Nanobody design against Beggiatoa ADP-ribose pyrophosphatase

The target is ADP-ribose pyrophosphatase from Beggiatoa: MSRDSFYAQSGVIPFIRQAEEFRIVLITASNRRQRWIVPKGNVEKYLTPIESAAKEAREEAGVLGYIYPKQVGEYQYPKWGGICHVQLFLLEVEQLLTIWDEHKARSRRLVTLTEAYHLLDIPEVKNIVLQLPSLLADMITL

The starting nanobody, numbered sequentially like the target, is: EVQLVESGGGLVQAGGSLRLSCVASGIKSKRFGFAWYRQPPGNERDWVATIIDKNTQYADSVKGRFTVSRDNAKNTLYLQMNSLEPEDTATYYCWDLRHQIWGQGTLVTVSS

Folding the sequences together gives this model.
Amino acid sequence: MSRDSFYAQSGVIPFIRQAEEFRIVLITASNRRQRWIVPKGNVEKYLTPIESAAKEAREEAGVLGYIYPKQVGEYQYPKWGGICHVQLFLLEVEQLLTIWDEHKARSRRLVTLTEAYHLLDIPEVKNIVLQLPSLLADMITL
Amino acid sequence: EVQLVESGGGLVQAGGSLRLSCVASGIKSKRFGFAWYRQPPGNERDWVATIIDKNTQYADSVKGRFTVSRDNAKNTLYLQMNSLEPEDTATYYCWDLRHQIWGQGTLVTVSS
């Protein structure tokens, strides 16, 4: 085994903030019907994890916005006979596209924090959703 | 709509310095997220530097020689390039992470 068994990935937790409320943008997974996830994908050779996460957010979820540069979490999962390692960032949504690259392949949903917590199944992502207001407050004061 | 225009490229001798500019128009927010890329002749685009507000990151090949900065009043990003080497010869592009658009590029030629 002279090849990498790790796949570097990155993704975002896309949120919309209006007054005192947060909404999370979720998408369906490409490989499973009705499994809700955040946008993520492989980090391409010439991109950084942040830039790759922004690209995946646009392509998979049709969202554009500001990515906070501090990583908020990470997790691993098995795929393709190896290990995927996902770095997670917050993306504050500035624009929801009505037509985007994968809109025919994926459903997109805006949900409350409580709904996102119940729909998501990855513990690290669920924990970030629960902590979103405090995570964001810490980043803004920095 | 949002447009990016790079300038400041040209011919420079090895060891020299050059400052590139990227002027962004049509942007209304104070938040900045931009990257510099370069495409050497006959090669793929390579990442050079990223600036997200105060956070800056650099490719290893340019660390210590290049500095990215911004002028908020002019919606302009800069790339200060020092100690230039012939391998830095490329067309330099700026990229807007928020709107995911490219400028048209500015050519830098470093002669030995």

All structures and outcomes here come from computed predictions rather than measurements.

When you put A35Q+N55V into the starting binder, predicted affinity for the target falls sharply. Binder Ala35 in CDR1 only grazes target Glu51, and Asn55 in CDR2 rests against target Pro69. The mutant cannot be placed reliably on the target, so its new contacts are unknown. Glutamine may crowd the space around Glu51, or valine may distort CDR2. The starting sequence remains the working design.

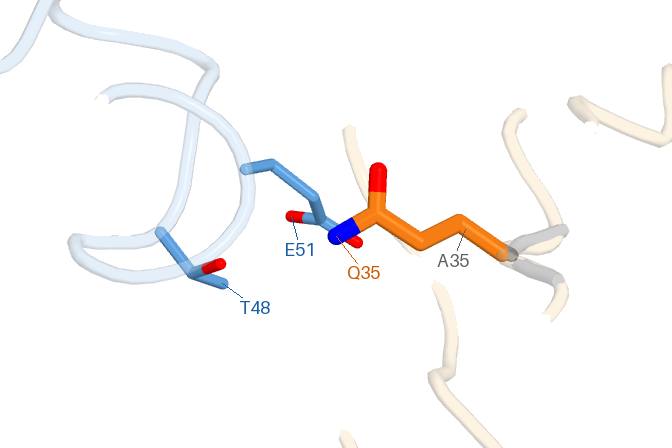
A35Q is overlaid on the earlier pose near target Thr48 and Glu51, with the old side chain gray, the new one orange and target residues blue. The close-ups each come from a single predicted structure, whose polar contacts are dashed; the text counts only contacts that most of the models share.

The L97F+R98K mutant's predicted binding falls far short of the working design's. In the binder's CDR3, Leu97 leans on target Glu51, while Arg98 lies along target Gly65 and Tyr66 and forms a salt bridge with Glu94. No dependable complex emerges after the swaps. Lysine keeps the charge but lacks arginine's flat, branched tip, and phenylalanine adds bulk, so either could contribute.

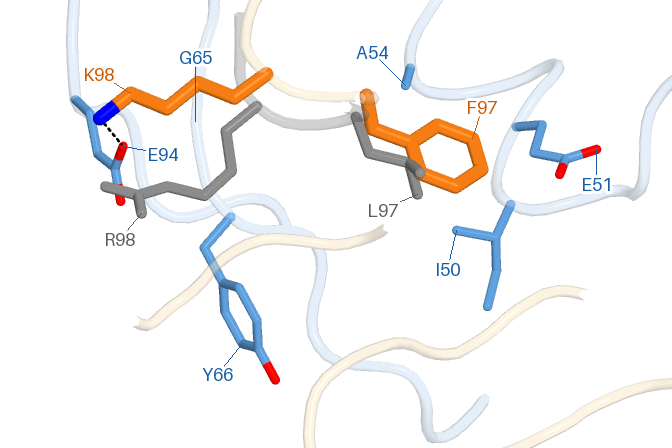
L97F+R98K is shown with target Ile50, Glu51, Ala54, Gly65, Tyr66 and Glu94.

Grafting L97F alone onto the working design greatly loosens its modelled grip. With an aromatic ring replacing the leucine beside target Glu51, the binder again has no clear docking position, which suggests that room here is limited. This swap is enough to account for the previous result, leaving the effect of R98K unknown.

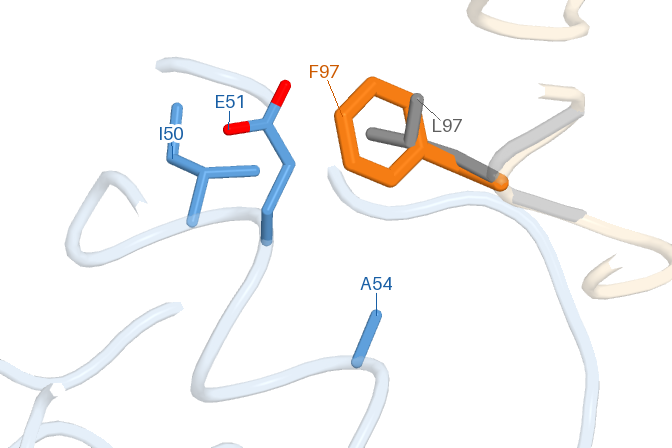
L97F is superimposed on the earlier pose beside target Ile50, Glu51 and Ala54.

The I52Y mutant is expected to bind much more weakly than the working design. Binder Ile52 in CDR2 nestles among target Ile50, Tyr66 and Pro69, a largely nonpolar patch that suits a compact hydrocarbon side chain. Tyrosine is longer and carries a hydroxyl, and a poor fit in that patch may be why no convincing complex forms. Ile52 stays.

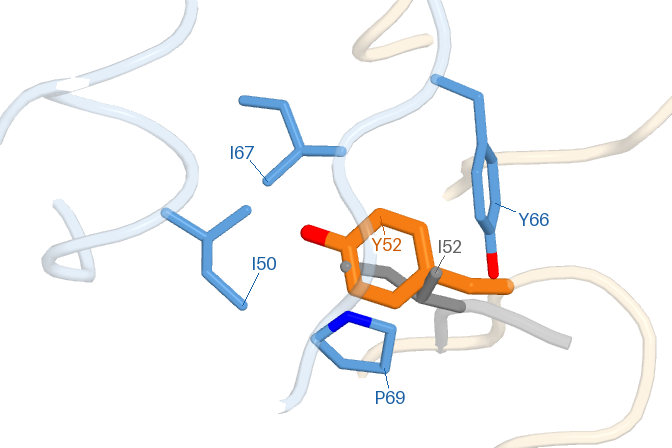
I52Y appears with target Ile50, Tyr66, Ile67 and Pro69.

For Q100R, the predicted interface is far worse than that of the working design. Binder Gln100 in CDR3 hydrogen-bonds to the backbone of target Ala54 and lies against Arg58 and Leu64. The mutant's placement is uncertain, but arginine would bring a long, positive side chain toward a helix that already bears target Lys55 and Arg58. Repulsion and crowding are both plausible, and the swap is dropped.

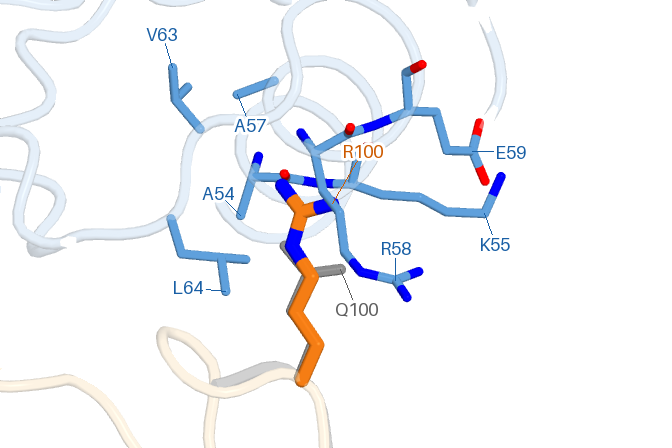
Q100R is laid over the earlier pose among target residues including Ala54, Lys55, Arg58 and Leu64.

When you put K54G+Q57K into the binder, predicted affinity rises. Both swaps are in CDR2. Position 54 makes no lasting contact with the target as either lysine or glycine, and Lys57 gives up the faint touch that Gln57 has with target Ile50. The contacts therefore do not explain the gain. Glycine might ease the turn of the loop, but neither swap is tested alone. Both enter the working design.

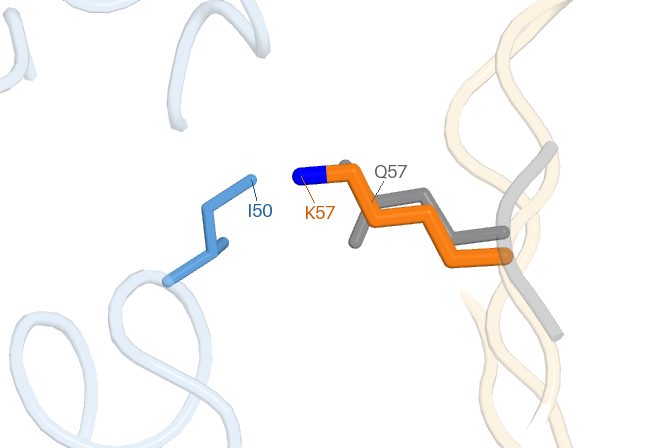
Q57K is shown near target Ile50.

The T56I+R98Q mutant outperforms the working design in predicted binding. Binder position 56 in CDR2 has no persistent target contact before or after. Gln98 lies along target Gly65 and Tyr66 as arginine does, and trades the salt bridge to target Glu94 for a hydrogen bond. A neutral amide thus seems able to serve this strand surface, although the gain cannot be assigned to either swap. Both are carried forward.

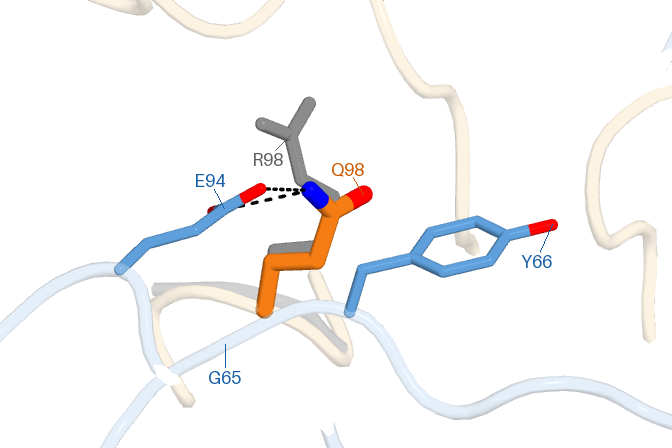
R98Q appears alongside target Gly65, Tyr66 and Glu94.

Grafting D53P+Q98T onto the working design severely weakens its computed hold on the target. Binder Asp53 in CDR2 both touches and hydrogen-bonds to target Tyr66, while Gln98 contacts the same residue and reaches target Glu94. The mutant settles into no trustworthy arrangement. Proline cannot supply that side-chain hydrogen bond and constrains the backbone, and threonine may be too short to reach Glu94. Neither is kept.

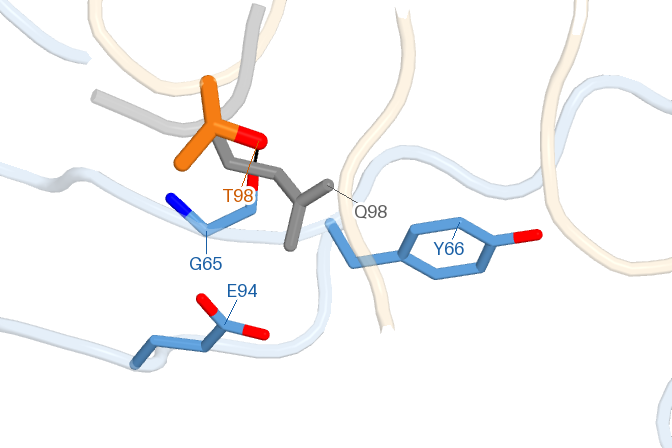
Q98T is drawn with target Gly65, Tyr66 and Glu94.

The L97I+Q100N mutant is predicted to show far weaker binding than the working design. Beforehand, binder Leu97 meets target Glu51, and Gln100 bonds to the target's Ala54 backbone while touching Arg58 and Leu64. Afterward, the complex is too uncertain to read. Both swaps are chemically mild, but isoleucine branches closer to the backbone and asparagine is one carbon shorter, so shape or reach may matter. The pair is set aside.

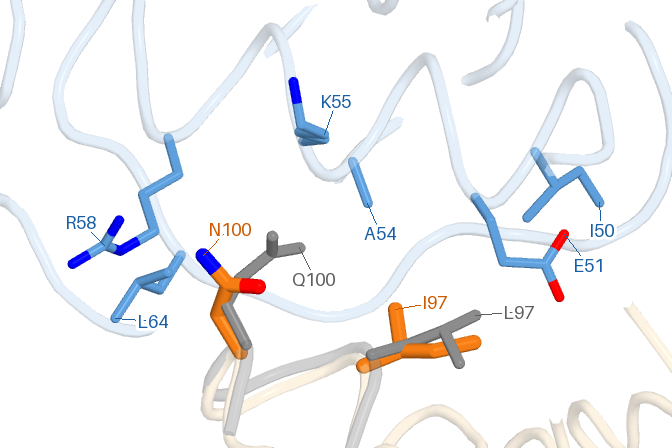
L97I+Q100N is overlaid on the earlier pose with target Ile50, Glu51, Ala54, Lys55, Arg58 and Leu64.

For Q100I, the predicted interface is better than that of the working design. Binder position 100 loses its hydrogen bond to target Ala54 and its contact with Leu64, and now sits against Ala54, Lys55 and Arg58. Isoleucine probably suits the alanine methyl and the hydrocarbon stems of the two charged residues. Elsewhere, binder Arg45 and Trp102 gain contact with target Tyr46, and binder Trp95 with target Lys55, while binder Ile52 loses touch with target Ile50. The benefit may partly reflect this wider adjustment. Ile100 joins the working design.

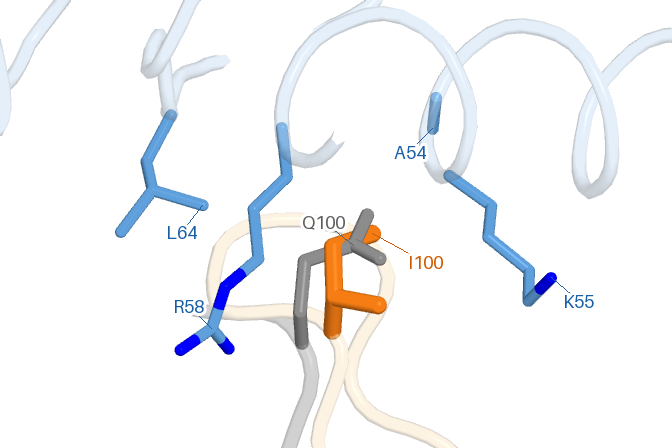
Q100I is shown with target Ala54, Lys55, Arg58 and Leu64.

When you put R31F+D53Y into the binder, modelled affinity drops steeply. In the working design, Arg31 of CDR1 rests on target Tyr66, hydrogen-bonds to Tyr68 and forms salt bridges with Glu92 and Glu94, while binder Asp53 bonds to target Tyr66. The mutant has no credible bound position. Phenylalanine cannot pair with the glutamates, and two new rings may overcrowd Tyr66. Both swaps are discarded.

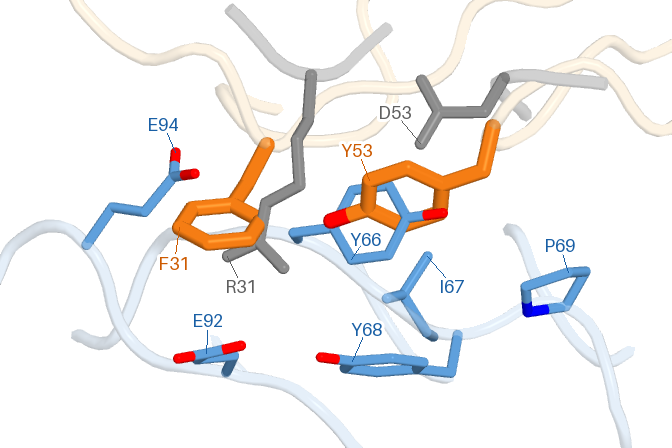
R31F+D53Y is superimposed on the earlier pose near target Tyr66, Ile67, Tyr68, Pro69, Glu92 and Glu94.

The R31H+F32I mutant underperforms the working design by a wide margin in predicted binding, and its docking is unresolved. Histidine is shorter than arginine and mostly uncharged, so it is unlikely to preserve binder Arg31's links to target Glu92 and Glu94. Neighbouring Phe32 only brushes target Tyr66, but it could help shape CDR1, so its replacement may also contribute. The working design is unchanged.

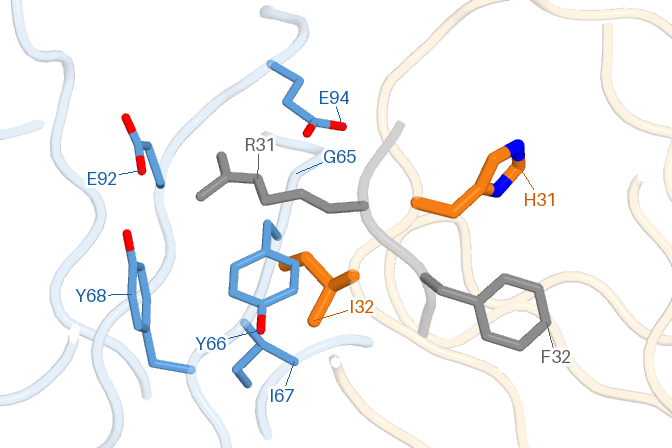
R31H+F32I is laid over the earlier pose with target Gly65, Tyr66, Ile67, Tyr68, Glu92 and Glu94.

Grafting T50I onto the working design drastically loosens its predicted grip. Binder Thr50 in CDR2 hydrogen-bonds to target Glu51, and the mutant yields no reliable complex. Isoleucine keeps threonine's branching but is larger and has no hydroxyl. A likely cost is that the target's carboxylate becomes covered while losing a polar partner. Thr50 is retained.

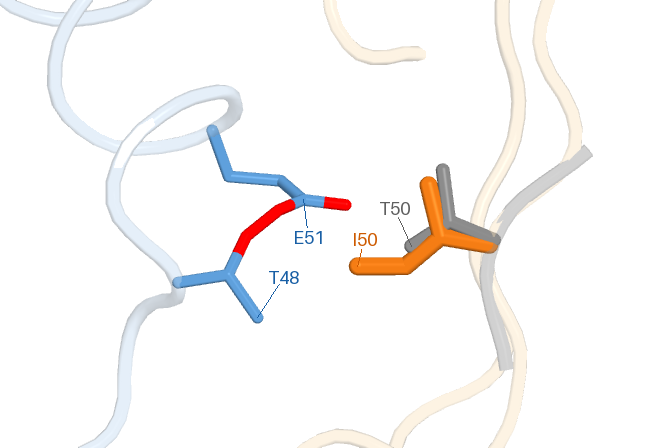
T50I is overlaid on the earlier pose beside target Thr48 and Glu51.

The T50W+W95E mutant is expected to bind far less well than the working design, and it cannot be positioned with any certainty. It removes the same hydroxyl from binder position 50, along with the CDR3 tryptophan that lies against target Leu47 and Lys55. The bulky Trp50 may not fit, and Glu95 would replace a broad nonpolar surface with a negative charge, possibly close to target Glu51. Neither swap is adopted.

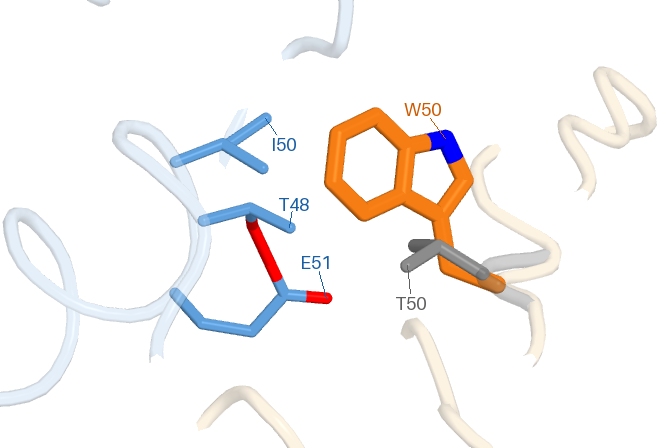
T50W is superimposed on the earlier pose with target Thr48, Ile50 and Glu51.

For D53M+H99N, the computed interface is much poorer than that of the working design, with no well-defined bound structure. Methionine cannot reproduce binder Asp53's hydrogen bond to target Tyr66. His99 in CDR3 bonds to target Arg58 through its own backbone, which asparagine could in principle also do. That casts suspicion on position 53, but it is never changed alone, and Asn99 could alter the loop. Both swaps are left out.

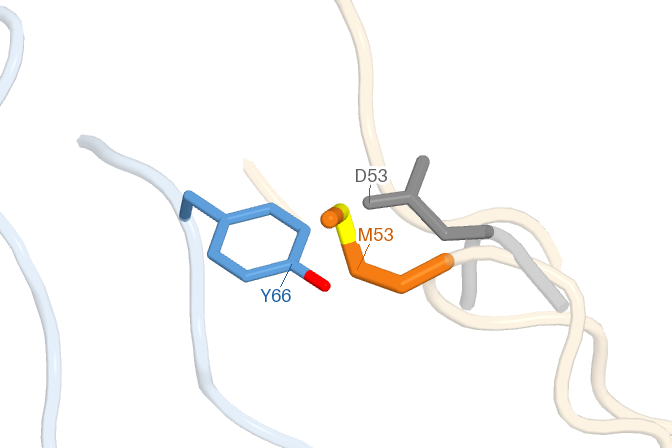
D53M is laid over the earlier pose next to target Tyr66.

When you put F32Y into the binder, predicted affinity holds about level. Either ring at this CDR1 position only skims target Tyr66, so the added hydroxyl seems to have little to offer. A salt bridge appears elsewhere, between binder Glu44 and target Lys45, without a clear overall benefit. The working design keeps Phe32.

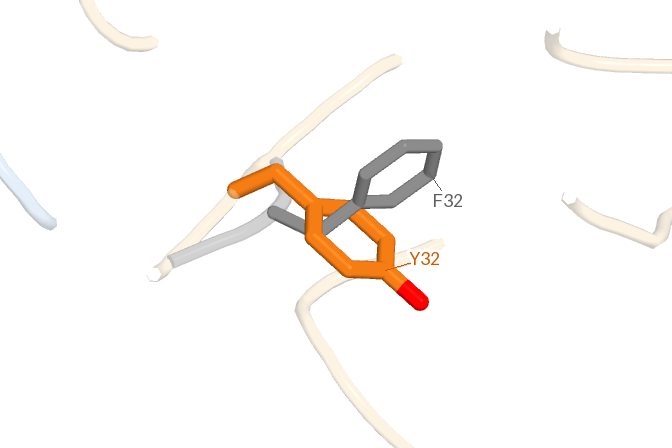
F32Y is shown with no target residue close enough to be drawn.

The best design overall carries K54G+T56I+Q57K+R98Q+Q100I, has a confidently modelled interface and is predicted to bind far better than the start: EVQLVESGGGLVQAGGSLRLSCVASGIKSKRFGFAWYRQPPGNERDWVATIIDGNIKYADSVKGRFTVSRDNAKNTLYLQMNSLEPEDTATYYCWDLQHIIWGQGTLVTVSS

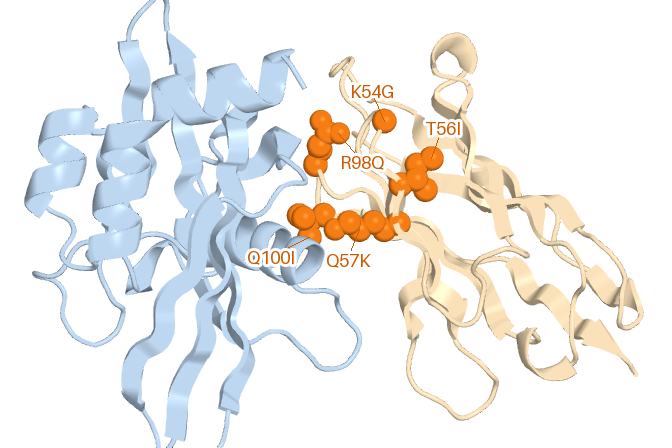
The final complex has the target in pale blue, the binder in pale orange and the side chains that differ from the start as orange spheres.

Along the target's strands, the predictions favor polar side chains that can also lie against Tyr66. Binder Arg31 supplies length and positive charge for target Glu92 and Glu94, binder Ser29 and Gln98 hydrogen-bond to Glu94, and binder Asp53 bonds to Tyr66. Gln98 also pairs backbone to backbone with target Gly65, and its position needs no charge. Nearby, binder Ile52 provides a compact nonpolar fit to target Tyr66 and Pro69, with Asn55 also touching the proline.

Along the target's helix, they favor a small hydroxyl at binder position 50 and leucine at 97, both meeting Glu51, and isoleucine at 100 against Ala54, Lys55 and Arg58. Binder Tyr37, Arg45, Trp47, Trp95 and Trp102 give a mostly aromatic cover to the target loop from Tyr46 to Thr48.

The clearest things to avoid, each predicted to be costly alone, are tyrosine at binder position 52, phenylalanine at 97, isoleucine at 50 and arginine at 100. Replacing binder Arg31, Asp53 or Trp95 also looks risky, though that evidence comes only from paired swaps. The predictions leave more freedom at binder positions 54, 56 and 57, which make little or no contact with the target.